Minibinder variants against a Rhodobacterales SET domain protein

The target was a SET domain-containing protein from Rhodobacterales, possibly one domain of a longer chain.

Target sequence: MMMVRCYLAPSEIEGLGVFCHDDIARGDKVWRHDKMLDITFPESKLDSVEPHVKEFLERYSYPDINRPGYLILESDEGRFMNHSMYPNLDFADGIWGVALTDIPAGTELTCDYADFLTGVIHMQPPRHKVTAPSVTFS

Starting 80-residue minibinder: PYYMYRIIRQGSPDLLARMAFNYFQSGLLRSMYRQAKKWYEEGEITREQFEKIRRLYEAIERNRGLPDEELLRKLLELLQ

The predicted pose of the binder on its target:
Amino acid sequence: MMMVRCYLAPSEIEGLGVFCHDDIARGDKVWRHDKMLDITFPESKLDSVEPHVKEFLERYSYPDINRPGYLILESDEGRFMNHSMYPNLDFADGIWGVALTDIPAGTELTCDYADFLTGVIHMQPPRHKVTAPSVTFS
Amino acid sequence: PYYMYRIIRQGSPDLLARMAFNYFQSGLLRSMYRQAKKWYEEGEITREQFEKIRRLYEAIERNRGLPDEELLRKLLELLQ
């Protein structure tokens, strides 16, 4: 679940992307995993839905590391978030997505998808491009 | 917030290997393979992209029973 105002727009990375409506300060909480509002469902559900629904779920759902055989579908704009090797959000703790830098309004929000892969504590995003706030750069 | 389609199209070899391992640990390995094959048949991913998924799938199947850390290391080396 997104914890900040955001919108969907065409992405330079792929398809639709998630964009922040307002400025975000470094360290701000931008995203949170929400077990109440995100949908968790068994893989067998894919066999009982319309073909175009199955295609949508196959594209946008991902495994629940805590429930083998189950998939998660995020209920909001967060499901469209694109991957970057130089993301502006850090999901390393698996609970919160946190801004690595100050992020101006209208910027695409990105993450390293490895942060959500089971058993892998993290490949930290390369910080030399994204995590260098303007204070340290100048 | 990740999705397999994006990883297959533009993910690094390391990201692909970690994804395949995650799907395996979650009991969804065959689902991963079927979905990638469907996208290949529909022209949404390339033959090269699908072949990477096939190699990961087959490596996991050949190495069922290995400790998790050893299996992951093999997968990370597979696509180098």

The site on the target combined charged helical residues (Glu43, Glu58, Arg59), a loop carrying Tyr62 and Pro63, and a hydrophobic helical patch (Tyr113, Phe116, Leu117). All structures and effects on binding below were a model's predictions, plausible guesses rather than measurements. Each mutant of the binder was made from, and compared with, the baseline, meaning the best design up to that point.

1. P1E/Y2K/R6E ranked far lower than the starting design. Binder Pro1 and Tyr2 had rested against aromatic target residues, including Phe116, and binder Arg6 had formed a salt bridge with target Glu14. The mutant could not be placed reliably, but charges probably suited the aromatic patch poorly, and a glutamate at position 6 may have repelled target Glu14.

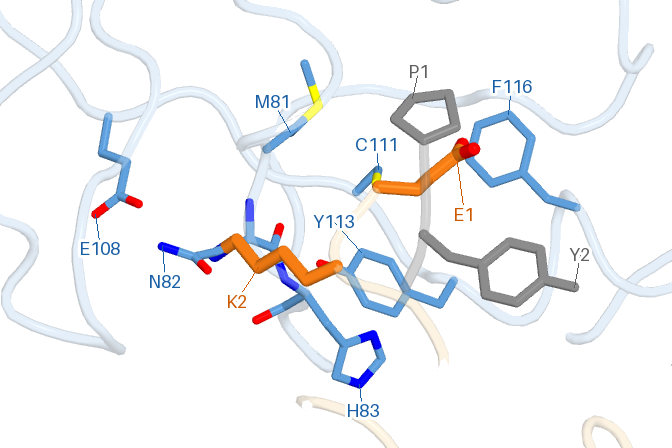
P1E/Y2K overlaid on the baseline pose, with old side chains gray, new ones orange and target residues, including Met81, Tyr113 and Phe116, blue. The close-ups each come from a single predicted structure, whose polar contacts are dashed; the text goes by what most predictions agree on, which may be fewer bonds.

2. Y2E/N22L/W39L was expected to hurt binding. Binder Tyr2 had lain among target Tyr62, Tyr113, Phe116 and Leu117. Binder Asn22 had also touched that leucine, while binder Trp39 only grazed the target. The mutant's pose was uncertain, though trading a ring for a carboxylate in hydrophobic surroundings was a plausible cost.

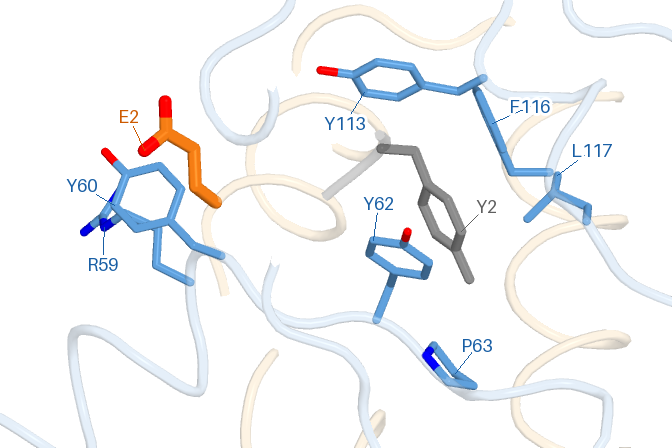
Y2E overlaid on the baseline pose, near target Tyr62, Tyr113, Phe116 and Leu117.

3. P1M/Y5E/L28Y ranked lower. Binder Pro1 had contacted target Trp31 and Phe116, binder Tyr5 had leaned on target Arg59, and Leu28, in binder helix 3, had fitted among target Glu43, Pro63, Gly69 and Leu71. Tyrosine may have been too large for that space, but no dependable pose emerged and any of the mutations could have contributed.

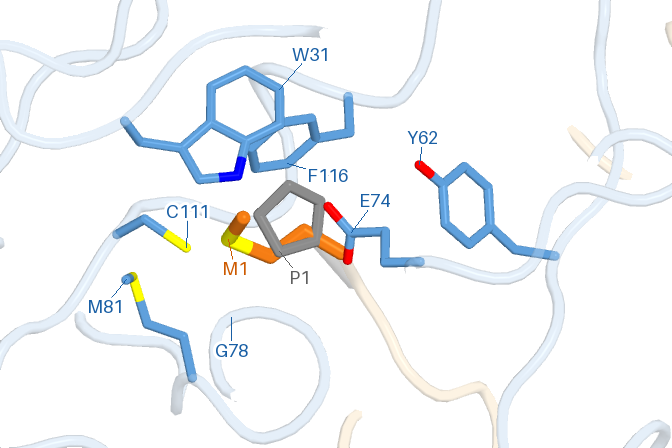
P1M with target Trp31, Tyr62, Glu74 and Phe116.

4. Y3T/Y5F/Q35Y ranked far higher and became the baseline. In binder helix 3, Gln35 had touched only target Glu58. Tyrosine kept that contact, reached target Leu46 and hydrogen-bonded to target Glu43. Binder positions 3 and 5 retained their target partners, Tyr60 and Arg59. Elsewhere, binder Arg6, Trp39 and Leu72 gained contacts with target Phe80, Glu58 and Met123, respectively. The tyrosine's longer reach offered a likely explanation, although it was never tested alone.

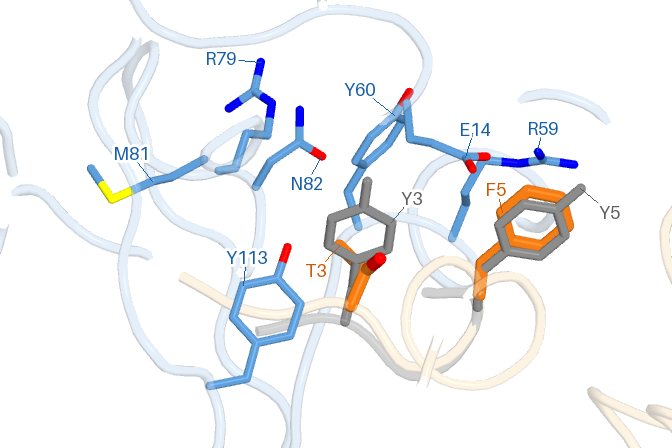
Y3T/Y5F with target Arg59, Tyr60 and Tyr113.

5. F21L/L72M left the ranking essentially unchanged and was not kept. Position 21, in binder helix 2, went from brushing target Ile121 to brushing target Val120. In binder helix 5, Met72 lay against target Met123 as leucine had. These contacts seemed to tolerate an exchange of hydrophobic side chains.

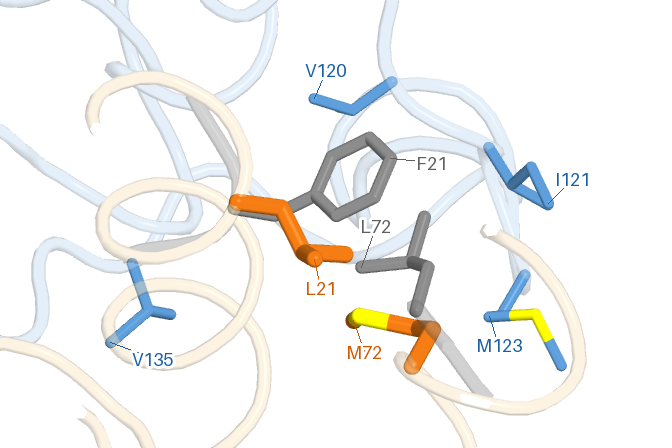
F21L/L72M with target Val120, Ile121 and Met123.

6. T3S/N22I ranked about level with the baseline, which stayed in place. Binder Thr3 had rested on target Tyr60, whereas serine hydrogen-bonded to the backbone of target Arg59. Binder Ile22 kept asparagine's contact with target Leu117 and added target Pro63. The changes may have been minor, or may have offset each other.

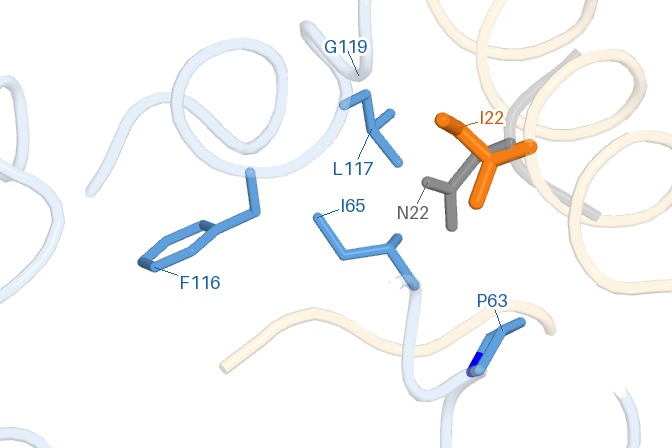
N22I with target Pro63, Ile65 and Leu117.

7. Y2F/F5Y was expected to help, and this mutant became the baseline. Binder Phe2 sat among target Tyr62, Tyr113, Phe116 and Leu117 as tyrosine had, and the restored binder Tyr5 stayed on target Arg59. Nearby, the backbone of binder Pro1 gained a hydrogen bond to target Tyr113, and binder Thr3 gained one to the backbone of target Arg59. Dropping the hydroxyl at position 2 perhaps let the N-terminal loop settle better, but the two mutations were not separated.

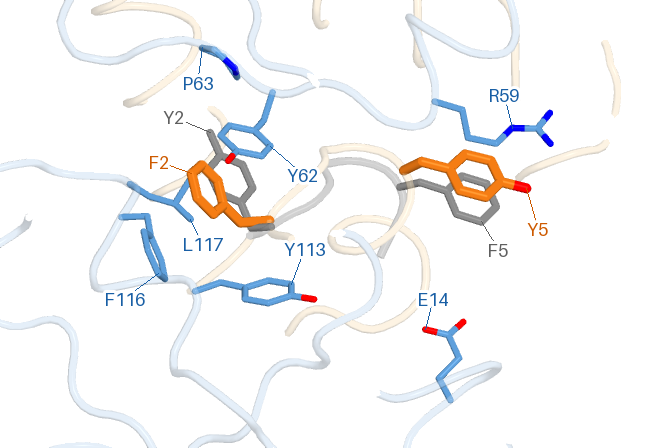
Y2F/F5Y with target Arg59, Tyr62, Tyr113 and Phe116.

8. R6W/Q10K/R18Y ranked far lower. In binder helix 1, Arg6 had hydrogen-bonded to the target's Asn82, Tyr113 and Phe80 backbone. Tryptophan gave up those bonds for one to target Glu14, to which binder position 10 lost its own bond. Binder Tyr18 kept the same neighbours as arginine. Loss of the polar network at position 6 was a likely cause.

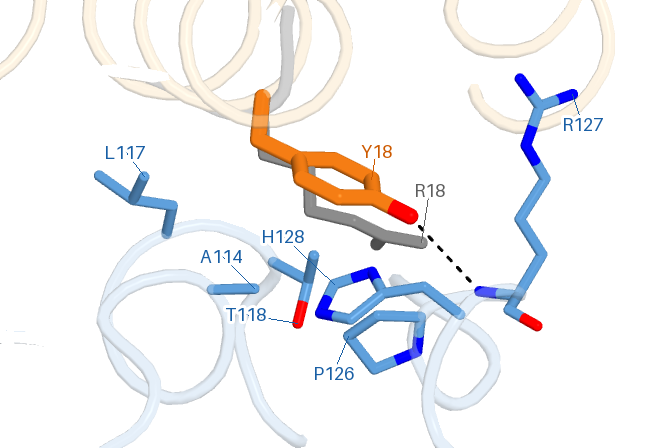
R18Y with target Ala114, Leu117 and Thr118.

9. T3S/Y5V/S26W was expected to hurt badly. Binder Ser3 lost threonine's packing against target Tyr60 and Ser61, and binder Val5 scarcely reached target Arg59, where the ring had rested. In binder helix 2, Trp26 kept the backbone bond to target Gly69 and added target Ile65 and Leu117. Binder Phe2 and Arg18 both lost that leucine, suggesting that the bulky indole displaced useful contacts.

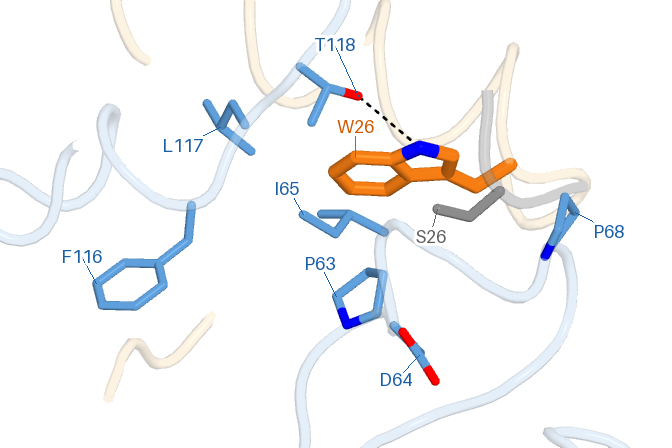
S26W with target Pro63, Ile65 and Leu117.

10. With P1Q/R6E/N22Y, the design ranked far lower. The hydrogen bonds of binder Arg6 gave way to a glutamate close to target Glu14, presumably a repulsive pairing. Binder Gln1 lost proline's packing on target Met81 and Tyr113. New hydrogen bonds from binder positions 1 and 22 to the target backbone, at Arg79 and Pro63, evidently did not compensate.

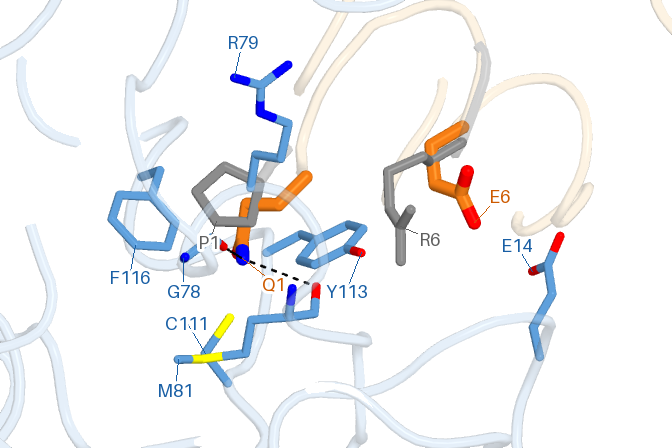
P1Q/R6E with target Glu14, Arg79, Met81 and Tyr113.

11. P1Q/F2Y/K38R ranked lower. Binder position 1 moved from target Met81 and Tyr113 toward target Tyr62, Glu74 and Phe116, while binder Tyr2 returned a hydroxyl to the hydrophobic patch. In binder helix 3, Arg38 lost lysine's salt bridge with target Glu58 and approached the positively charged target Lys54. Each change could have carried part of the cost.

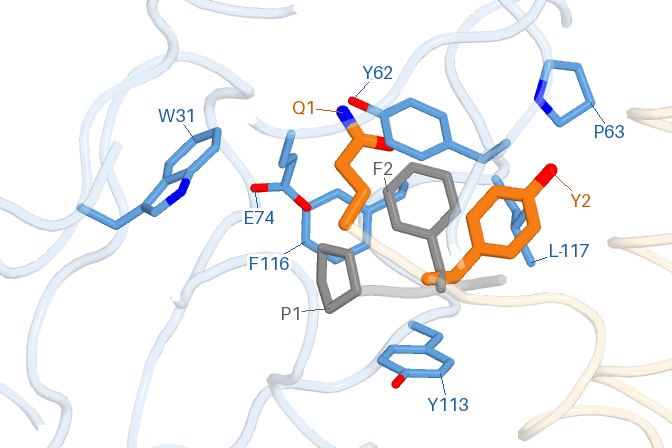
P1Q/F2Y with target Tyr62, Glu74, Tyr113 and Phe116.

12. D14W/M19Y/N22R, all in binder helix 2, was expected to hurt greatly. Binder Trp14 reached target Pro125 and Pro126, where aspartate had no stable partner, and position 19 remained marginal. Binder Arg22 stayed on target Leu117 and added hydrogen bonds to the backbone of target Pro63 and Phe116. Although binder Ser26 slipped off target Pro63, the contacts did not explain so large a drop.

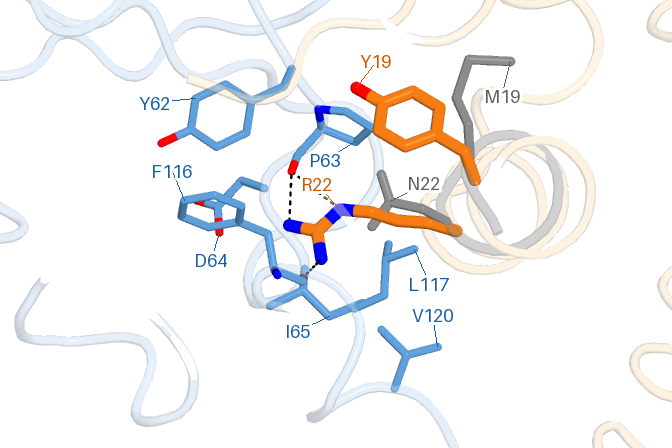
M19Y/N22R with target Tyr62, Pro63, Phe116 and Leu117.

13. The T3S/N22V/K38R mutant ranked lower. Binder Ser3 lost threonine's contact with target Ser61, and binder Val22 picked up target Pro63 as binder Ser26 lost it. Binder Arg38 kept the salt bridge to target Glu58 but again lay near target Lys54. Similar mutations at positions 3 and 22 had been neutral in mutant 6, which pointed tentatively to the arginine.

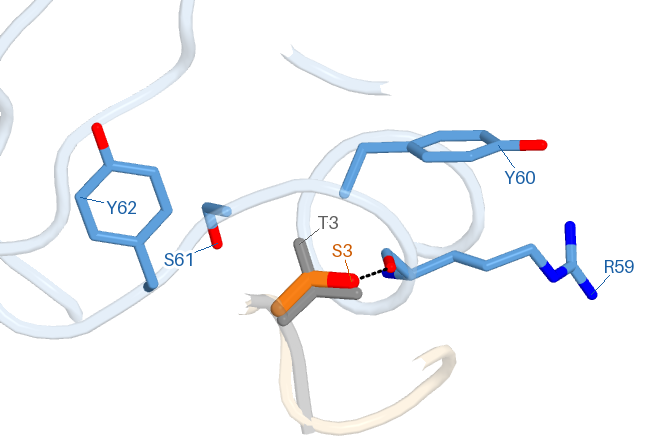
T3S with target Arg59, Tyr60, Ser61 and Tyr62.

14. I7N/E42S ranked far lower. Ile7, in binder helix 1, had spanned target Tyr113 and Leu117, whereas asparagine touched only the tyrosine. Binder Ser42 made no lasting contact, but removed a negative charge beside target Glu55. Since that should have been harmless, the polar amide on the hydrophobic patch seemed the likelier problem.

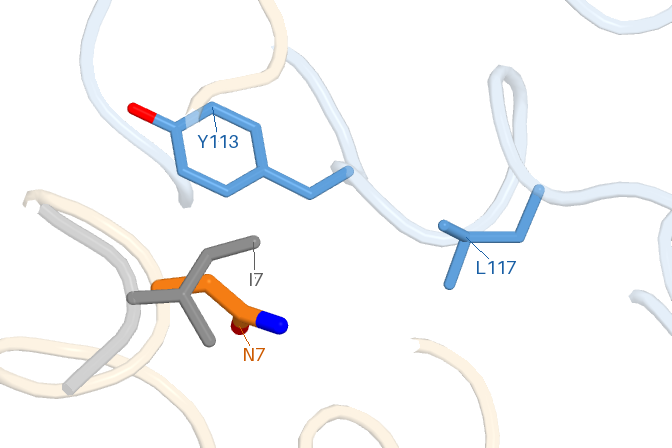
I7N with target Tyr113 and Leu117.

15. W39N/E42Y was expected to hurt severely. In binder helix 3, Trp39 had lain against target Glu58, while the smaller asparagine merely skimmed target Glu55. Binder Tyr42 removed the like-charge pairing with target Glu55 but found no steady partner. Losing the broad indole surface may have loosened this side of the interface, and asparagine is also a poor helix former.

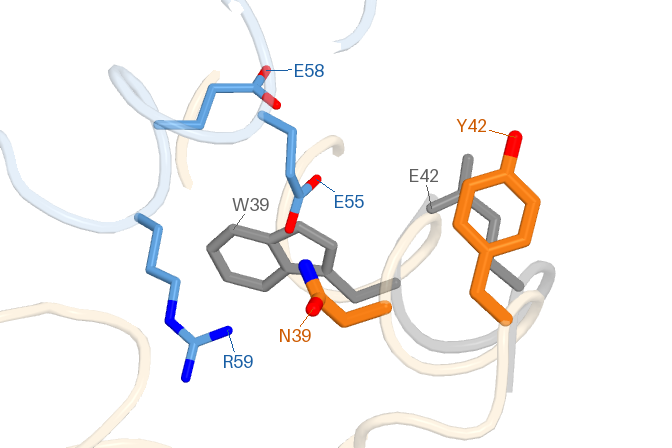
W39N/E42Y with target Glu55, Glu58 and Arg59.

16. F2M/Y23M/R73L ranked far below the baseline. Binder Met2 kept all of phenylalanine's partners, binder Met23 stayed on target Pro63, and binder position 73 shifted from target Met123 to Gln124. These contacts explained little, although flexible methionines may have filled the space less well than rigid rings.

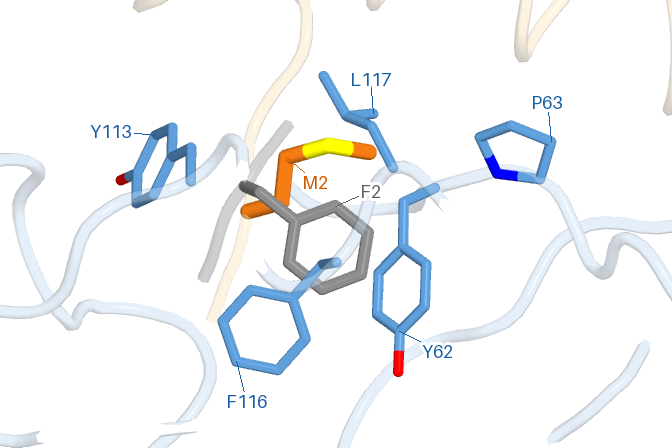
F2M with target Tyr62, Tyr113, Phe116 and Leu117.

17. For T3H/N22E/S31R, the ranking was far lower. Binder His3 kept target Tyr60 but lost threonine's hydrogen bond to the backbone of target Arg59, and binder Glu22 set a charge against target Leu117. Binder Ser31 had hydrogen-bonded to target Glu43; arginine formed salt bridges with target Glu43 and Asp47 but came near target Lys54. A disturbed N-terminal loop and poorly placed charges may have outweighed those bridges.

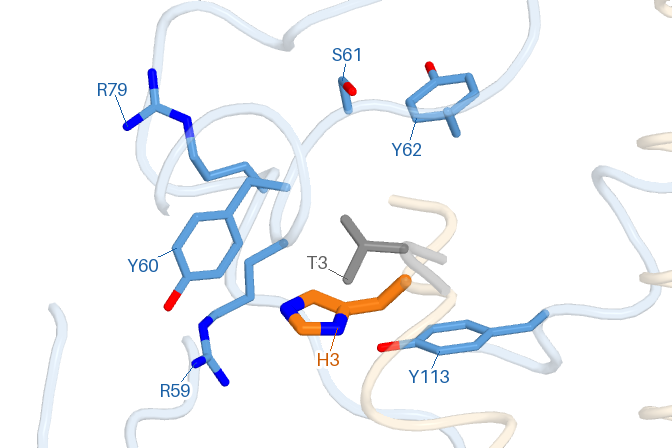
T3H with target Arg59, Tyr60 and Ser61.

The best design overall was mutant 7, which carried Y2F/Y3T/Q35Y relative to the start and ranked far higher than it.

Final sequence: PFTMYRIIRQGSPDLLARMAFNYFQSGLLRSMYRYAKKWYEEGEITREQFEKIRRLYEAIERNRGLPDEELLRKLLELLQ

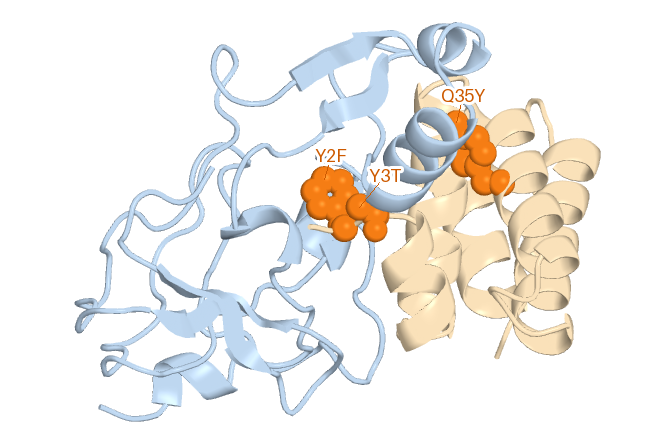
The final complex, with the target pale blue, the binder pale orange and the Y2F/Y3T/Q35Y side chains as orange spheres.

Because mutations always came in groups, preferences at single positions remained inferences. Against the target's Tyr62, Tyr113, Phe116 and Leu117, the predictions favored a hydrophobic binder N-terminus, with proline at position 1, phenylalanine at 2 and isoleucine at 7. They also favored a small hydroxyl side chain at 3, a ring at 5 against target Arg59, and arginine at 6 to bond with target Phe80, Asn82 and Tyr113. Binder Tyr23, Ser26 and Leu28 covered target Pro63. Along binder helix 3, the preferred set was Tyr35, Lys38 and Trp39, facing target Glu43, Leu46 and Glu58.

The predictions disfavored designs that put charged or strongly polar residues at binder positions 2 or 7, glutamate at 6 near target Glu14, arginine near target Lys54, or bulky rings at 26 or 28. They generally favored preserving the existing packing and hydrogen bonds over adding contacts with larger side chains at their expense.